# Side-chain swaps in a minibinder against a Methanosarcinales cofactor biosynthesis protein

A loop tyrosine, offering both a ring to pack against and a hydroxyl for hydrogen bonding, stood out in this loop-rich site. The target was a dinitrogenase iron-molybdenum cofactor biosynthesis domain-containing protein from Methanosarcinales.

Target sequence: MKIAIPSTEKGGLEDEVELHFGKAATYTIYDSETEEVEVMENTSVHVGGKGLPHELLVKAGVDVVLCSGVGQKIVDLLNKNDIDIFIGADATVQEAIDSWKAGKLYRPKSINVDKDQGLGLTQHSL

The 81-residue minibinder faced it mainly through helices 3 and 4.

Starting design: SEAFINALKYLPIETQIELMKLVKERLKTVEDPDELKELRDVFYALQSNVQDDPKWDEHEKEINKVIRQFLKIIRKAEAAQ

Predicted structure:
């Protein structure tokens, strides 16, 4: 399973989680089966880029995203492409992965449902 | 409240940032798990709105500081549950 975490310019397990998913300089990609780590540049934020990195993550074969928070448009795009997303990650990339494995991150939910408008976040558990 | 949450996205980004600070401060003292969950959900909704706002770049340092403070507080609050 490939897990992507937005990171700063350095990337890697000891780098910090970038708080803005779409404007991260890199994505650190962790493979949970091999434990290999790859750092991918976020070219979508370069001059002339498209500004939405979901296509980069789909092309890289990412299955899961861990981030601090994210807009609903990105949640919808990732879910449409069968990429799970969890919010509440902070500190280092390694700590985000550890929190996810421990079931301490949250799944986002839609807040634009006219009838319910619920902000139901569910803590992830294994 | 549903109407309150839905209206947040129409506020100026500066007002939403101030609400994020107020929610963060309330989270420091909340003891009720249901209130904690509601405040957490409000904060993530505000974060979603401000990170998508066209004026994000003008407020990036301030917003990121508030988010980092929130994450530390919520981690402590949930560990105490």

All structures were computer models, and effects on binding were predicted from their interfaces rather than measured. Each trial made one swap in the parent, the highest-ranked design up to that point.

## 1. Phenylalanine in place of Tyr44

Phenylalanine in place of Tyr44, on binder helix 3, ranked far higher than the start and gave the new parent. Both rings lay against target Ile87, Gly88 and Tyr106, though only tyrosine reached Leu121. Binder Ile74 and Glu78 also gained packing against target Tyr106. Removing the hydroxyl probably suited this largely nonpolar patch, since burying a polar group without a partner is costly.

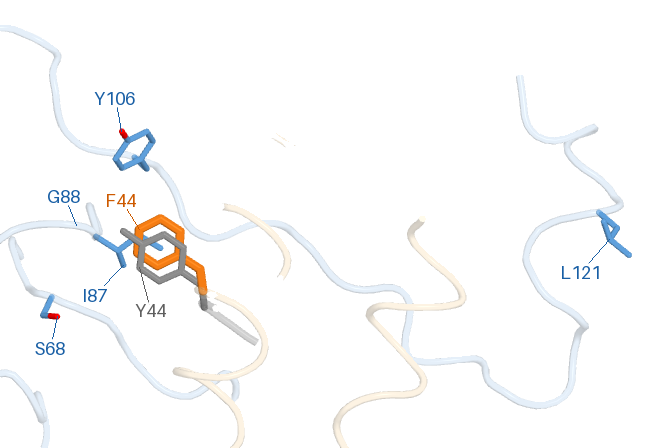
Phenylalanine (orange) in place of binder Tyr44 (gray), with target residues including Ile87, Gly88 and Tyr106 in blue. Dashes in these pictures mark polar contacts in a single prediction; a bond that most other predictions lack is treated as absent in the text.

## 2. Asparagine in place of Asp52

Asparagine in place of Asp52 on helix 3 was predicted to be harmful, so the parent stayed. The aspartate had only grazed target Gly71 and Gln72, and its neutral replacement grazed Gly71. Such faint contacts did not explain the drop.

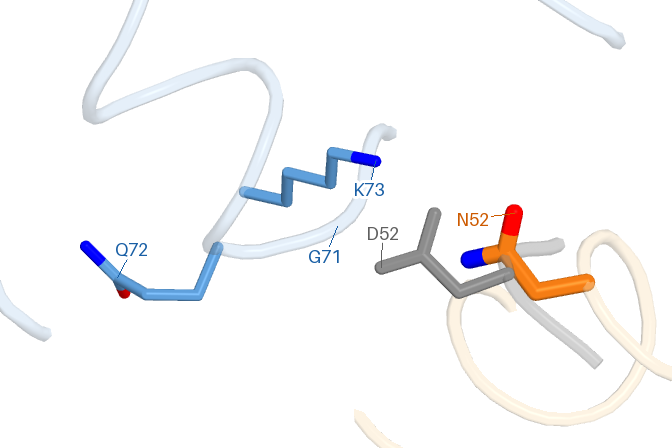
Asparagine in place of binder Asp52, with target Gly71, Gln72 and Lys73.

## 3. Leucine in place of Ile67

With leucine in place of Ile67 on helix 4, the design ranked about level with the parent and was set aside. Either isomer rested on target Leu19. Binder Gln47 and Gln51 lost hydrogen bonds to target Ser68 and Leu19, respectively, but gained contacts around Gly69 and Val70, perhaps an even trade.

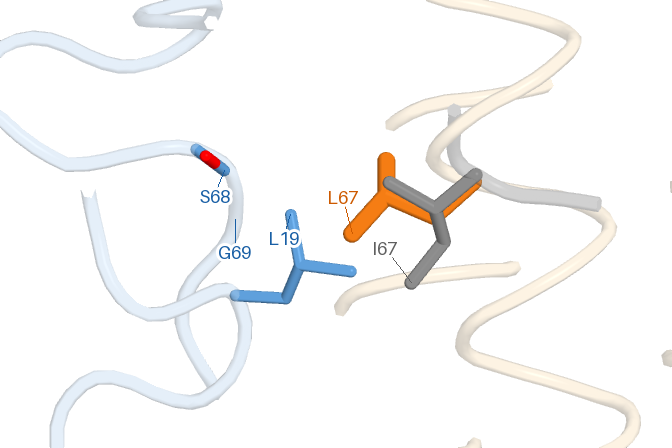
Leucine in place of binder Ile67, with target Leu19, Ser68 and Gly69.

## 4. Glutamine in place of Glu2

On helix 1, glutamine in place of Glu2 was predicted to be harmless but was not kept. The glutamate had no stable partner, whereas glutamine leaned on target Ile111, apparently to little benefit.

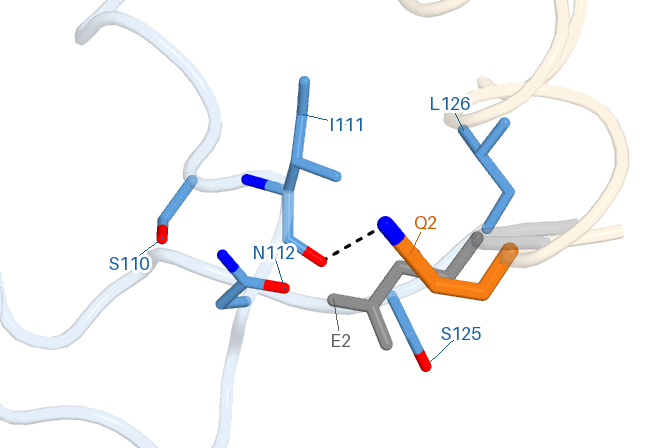
Glutamine in place of binder Glu2, with target Ser110, Ile111 and Asn112.

## 5. Leucine in place of Ile74

Leucine in place of Ile74 on helix 4 ranked higher and was carried forward. Both side chains met target Tyr106, and binder Gln47 gained contact with target Gly69. Leucine branches farther from the backbone and generally favors helices, so it may have sat more comfortably beside the ring.

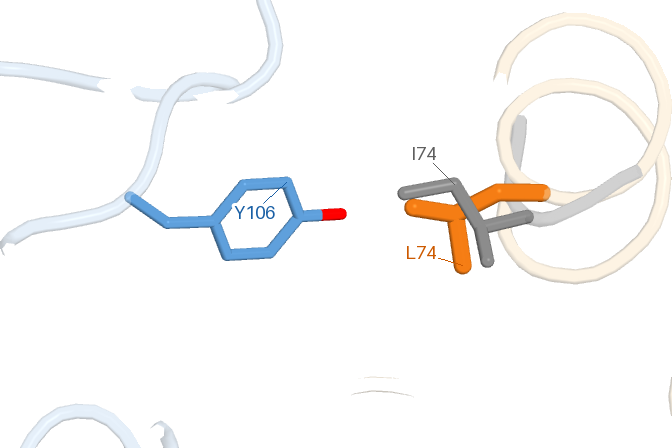
Leucine in place of binder Ile74, with target Tyr106.

## 6. Tyrosine in place of Phe44

Putting tyrosine back in place of Phe44 ranked far lower, and phenylalanine stayed. The ring still met target Ile87, Gly88 and Tyr106, but the binder shifted, and its Leu74 and Glu78 lost their packing against Tyr106. This mirrored the first trial and again suggested a poorly accommodated hydroxyl.

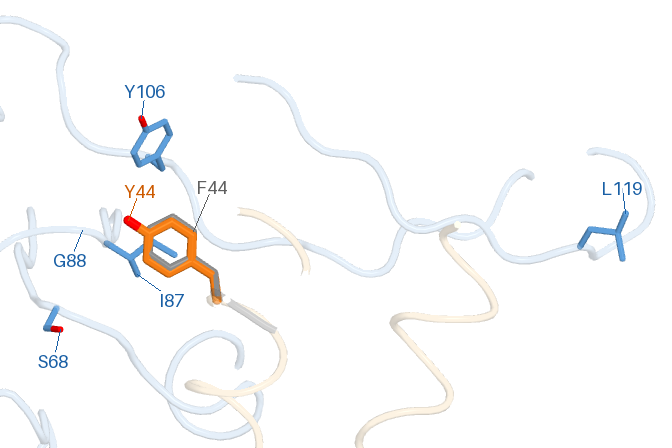
Tyrosine in place of binder Phe44, with target Ile87, Gly88 and Tyr106.

## 7. Methionine in place of Glu2

Methionine in place of Glu2 left the ranking essentially unchanged, and the parent stood. In this parent the glutamate lay against target Leu121. Methionine lay against Lys109 instead, while binder Asn6 picked up target Ile111. The arrangements seemed interchangeable.

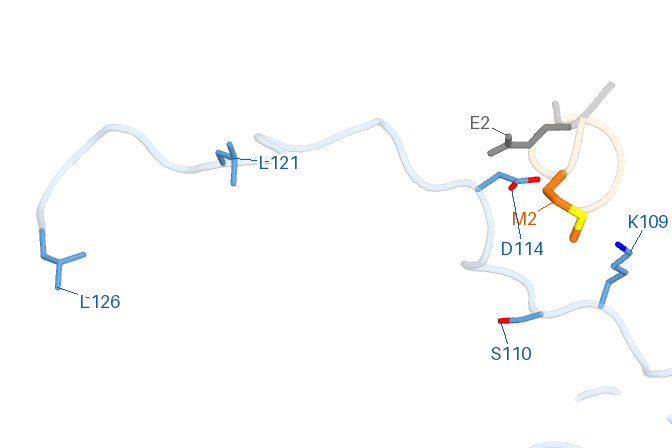
Methionine in place of binder Glu2, with target Lys109 and Leu121.

## 8. Aspartate in place of Glu2

Aspartate in place of Glu2 was predicted to be neutral and was not adopted. The shorter acid exchanged target Leu121 for Ile111 and a salt bridge with Lys109, and binder Asn6 again reached Ile111. Acid, amide and nonpolar side chains had all ranked alike here, suggesting that the position contributed little.

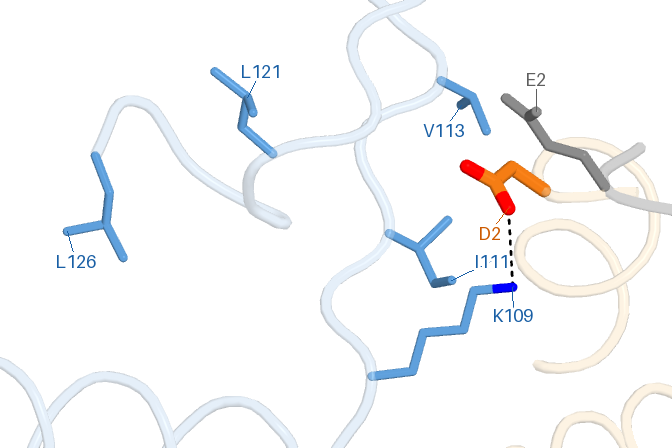
Aspartate in place of binder Glu2, with target Lys109, Ile111 and Leu121.

## 9. Valine in place of Gln47

Valine in place of Gln47 on helix 3 was predicted to be very harmful and was dropped. It preserved glutamine's packing against target Gly69 but could not supply the hydrogen bond to Ser68. That loss probably mattered, and valine's weak preference for helices may have added to the cost.

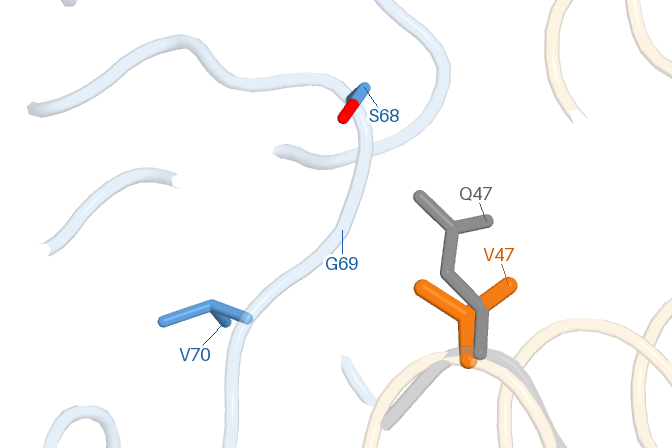
Valine in place of binder Gln47, with target Ser68, Gly69 and Val70.

## 10. Glutamine in place of Phe44

The design ranked lower with glutamine in place of Phe44, so the parent was retained. Glutamine held on to target Ile87 but lost Gly88 and Tyr106. A flexible, polar chain presumably covered this patch less well than a nonpolar ring.

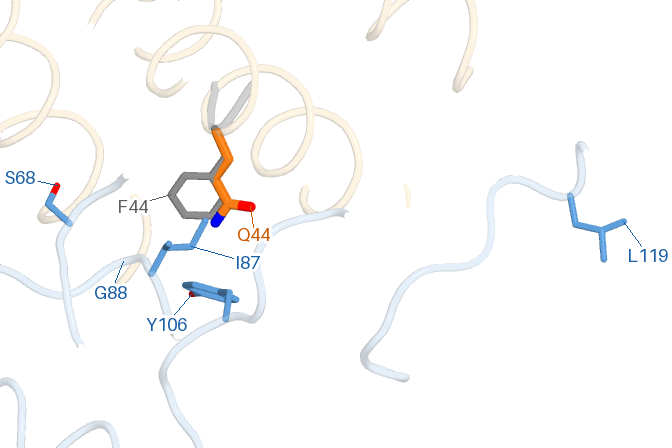
Glutamine in place of binder Phe44, with target Ile87, Gly88 and Tyr106.

## 11. Glutamine in place of Lys37

Glutamine in place of Lys37 on helix 3 ranked about the same and was not taken up. Lysine had made no lasting contact, and glutamine merely brushed target Lys109, as might be expected at a peripheral position.

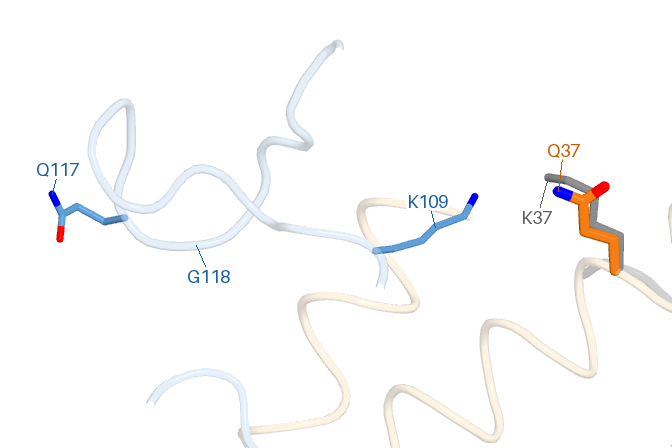
Glutamine in place of binder Lys37, with target Lys109, Gln117 and Gly118.

## 12. Glutamate in place of Asn6

Glutamate in place of Asn6 on helix 1 was predicted to be harmless, leaving the parent as it was. Glancing contact with target Leu121 and Thr122 gave way to equally light contact with Ile111. The added charge seemed to matter little.

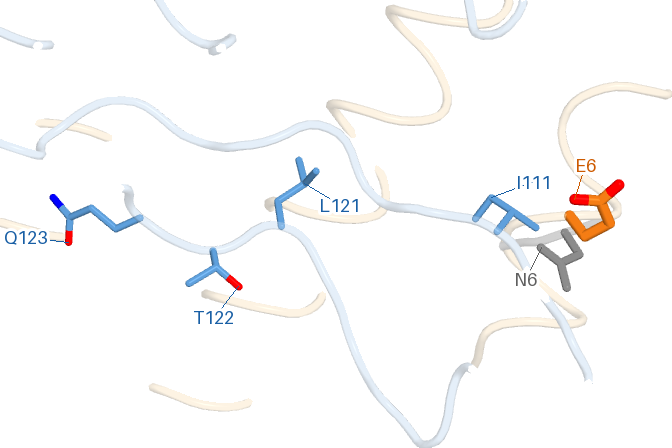
Glutamate in place of binder Asn6, with target Ile111, Leu121 and Thr122.

## 13. Alanine in place of Arg68

On helix 4, alanine in place of Arg68 ranked lower and was discarded. Arginine had rested against target Leu19, whereas alanine found no consistent partner. The binder also moved, and its Gln47 lost contact with target Gly69. Arginine's long side chain probably served as packing surface, a role easily overlooked in charged residues.

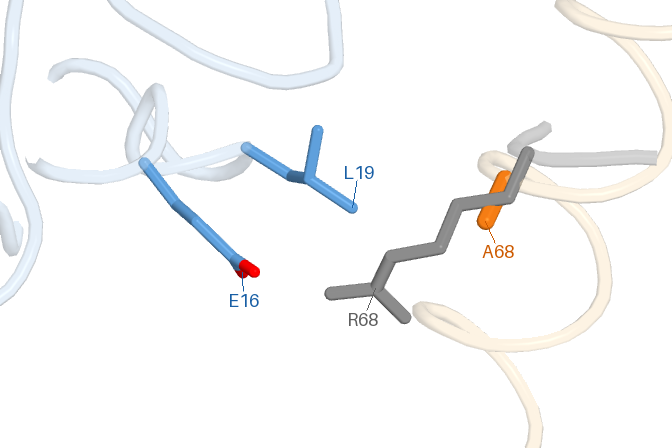
Alanine in place of binder Arg68, with target Glu16 and Leu19.

## 14. Glycine in place of Ser48

Glycine in place of Ser48 on helix 3 was predicted to be helpful, and this design became the parent. Serine had hydrogen-bonded to the backbone of target Val70 and Gln72, while glycine only skimmed Val70 and Gly71. Binder Asp52 also lost its packing against target Gly71 and its bond to the Gln72 backbone. These losses did not explain the gain, though removing the side chain may have given the target loop more room.

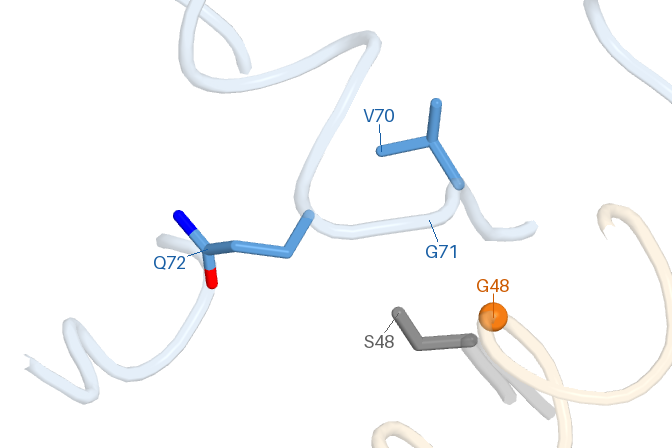
Glycine in place of binder Ser48, with target Val70, Gly71 and Gln72.

## 15. Tryptophan in place of Arg40

With tryptophan in place of Arg40 on helix 3, the design ranked far lower, and arginine stayed. Arginine had lain against target Tyr106, and tryptophan added Ile87, Pro108 and Leu121. However, the binder was displaced: its Phe44 lost target Tyr106, and its Gln51 lost a hydrogen bond to the Gly69 backbone. The bulky ring probably made its contacts at the expense of more valuable ones.

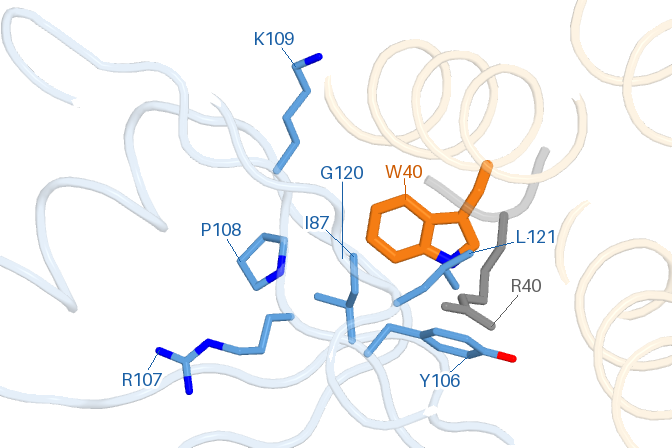
Tryptophan in place of binder Arg40, with target Ile87, Tyr106, Pro108 and Leu121.

## 16. Tyrosine in place of Gln47

Tyrosine in place of Gln47 ranked about even with the parent and was not kept. It preserved the hydrogen bond to target Ser68 and the contact with Gly69, adding packing against Ser68 and a bond to the Leu19 backbone. The binder repositioned, gaining polar contacts with target Phe21, Lys23 and Gly88, while its Ile67 left Leu19. Set beside valine, this suggested that reaching Ser68 mattered more than having an amide.

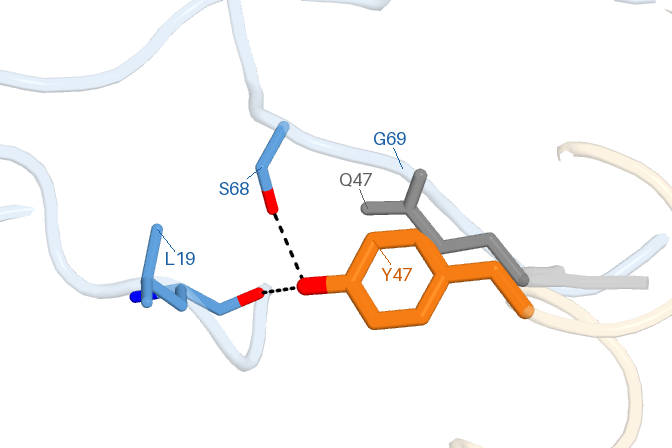
Tyrosine in place of binder Gln47, with target Leu19, Ser68 and Gly69.

## The final design and what the target wanted

The best design came from trial 14 and carried Phe44, Leu74 and Gly48. It ranked far higher than the start, and its interface was predicted with confidence.

Final design: SEAFINALKYLPIETQIELMKLVKERLKTVEDPDELKELRDVFFALQGNVQDDPKWDEHEKEINKVIRQFLKILRKAEAAQ

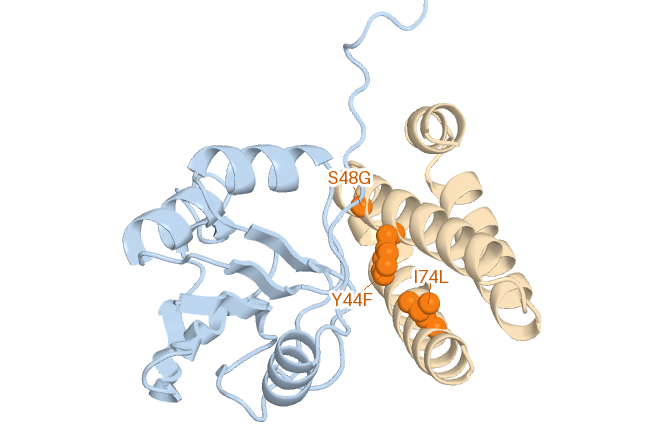
The whole final complex, with the target in pale blue, the binder in pale orange and side chains that differ from the start as orange spheres.

Around target Ile87, Gly88 and Tyr106, the predictions favored a nonpolar ring at binder position 44 and leucine at 74. Along the target loop from Ser68 to Gly71, they favored a side chain at binder position 47 able to hydrogen-bond to Ser68, and glycine over serine at 48. Against target Leu19, they preferred the reach of binder Arg68. Binder Gln51 and Trp56 also met target His20, and binder Asp41, Asp57 and Arg75 formed salt bridges with target Lys109, Lys23 and Asp90, respectively, though no swap tested these positions.

Binder positions 2, 6, 37 and 67 tolerated the swaps tried. The predictions argued against tyrosine or glutamine at 44, valine at 47, asparagine at 52, trimming 68 to alanine, and the bulk of tryptophan at 40.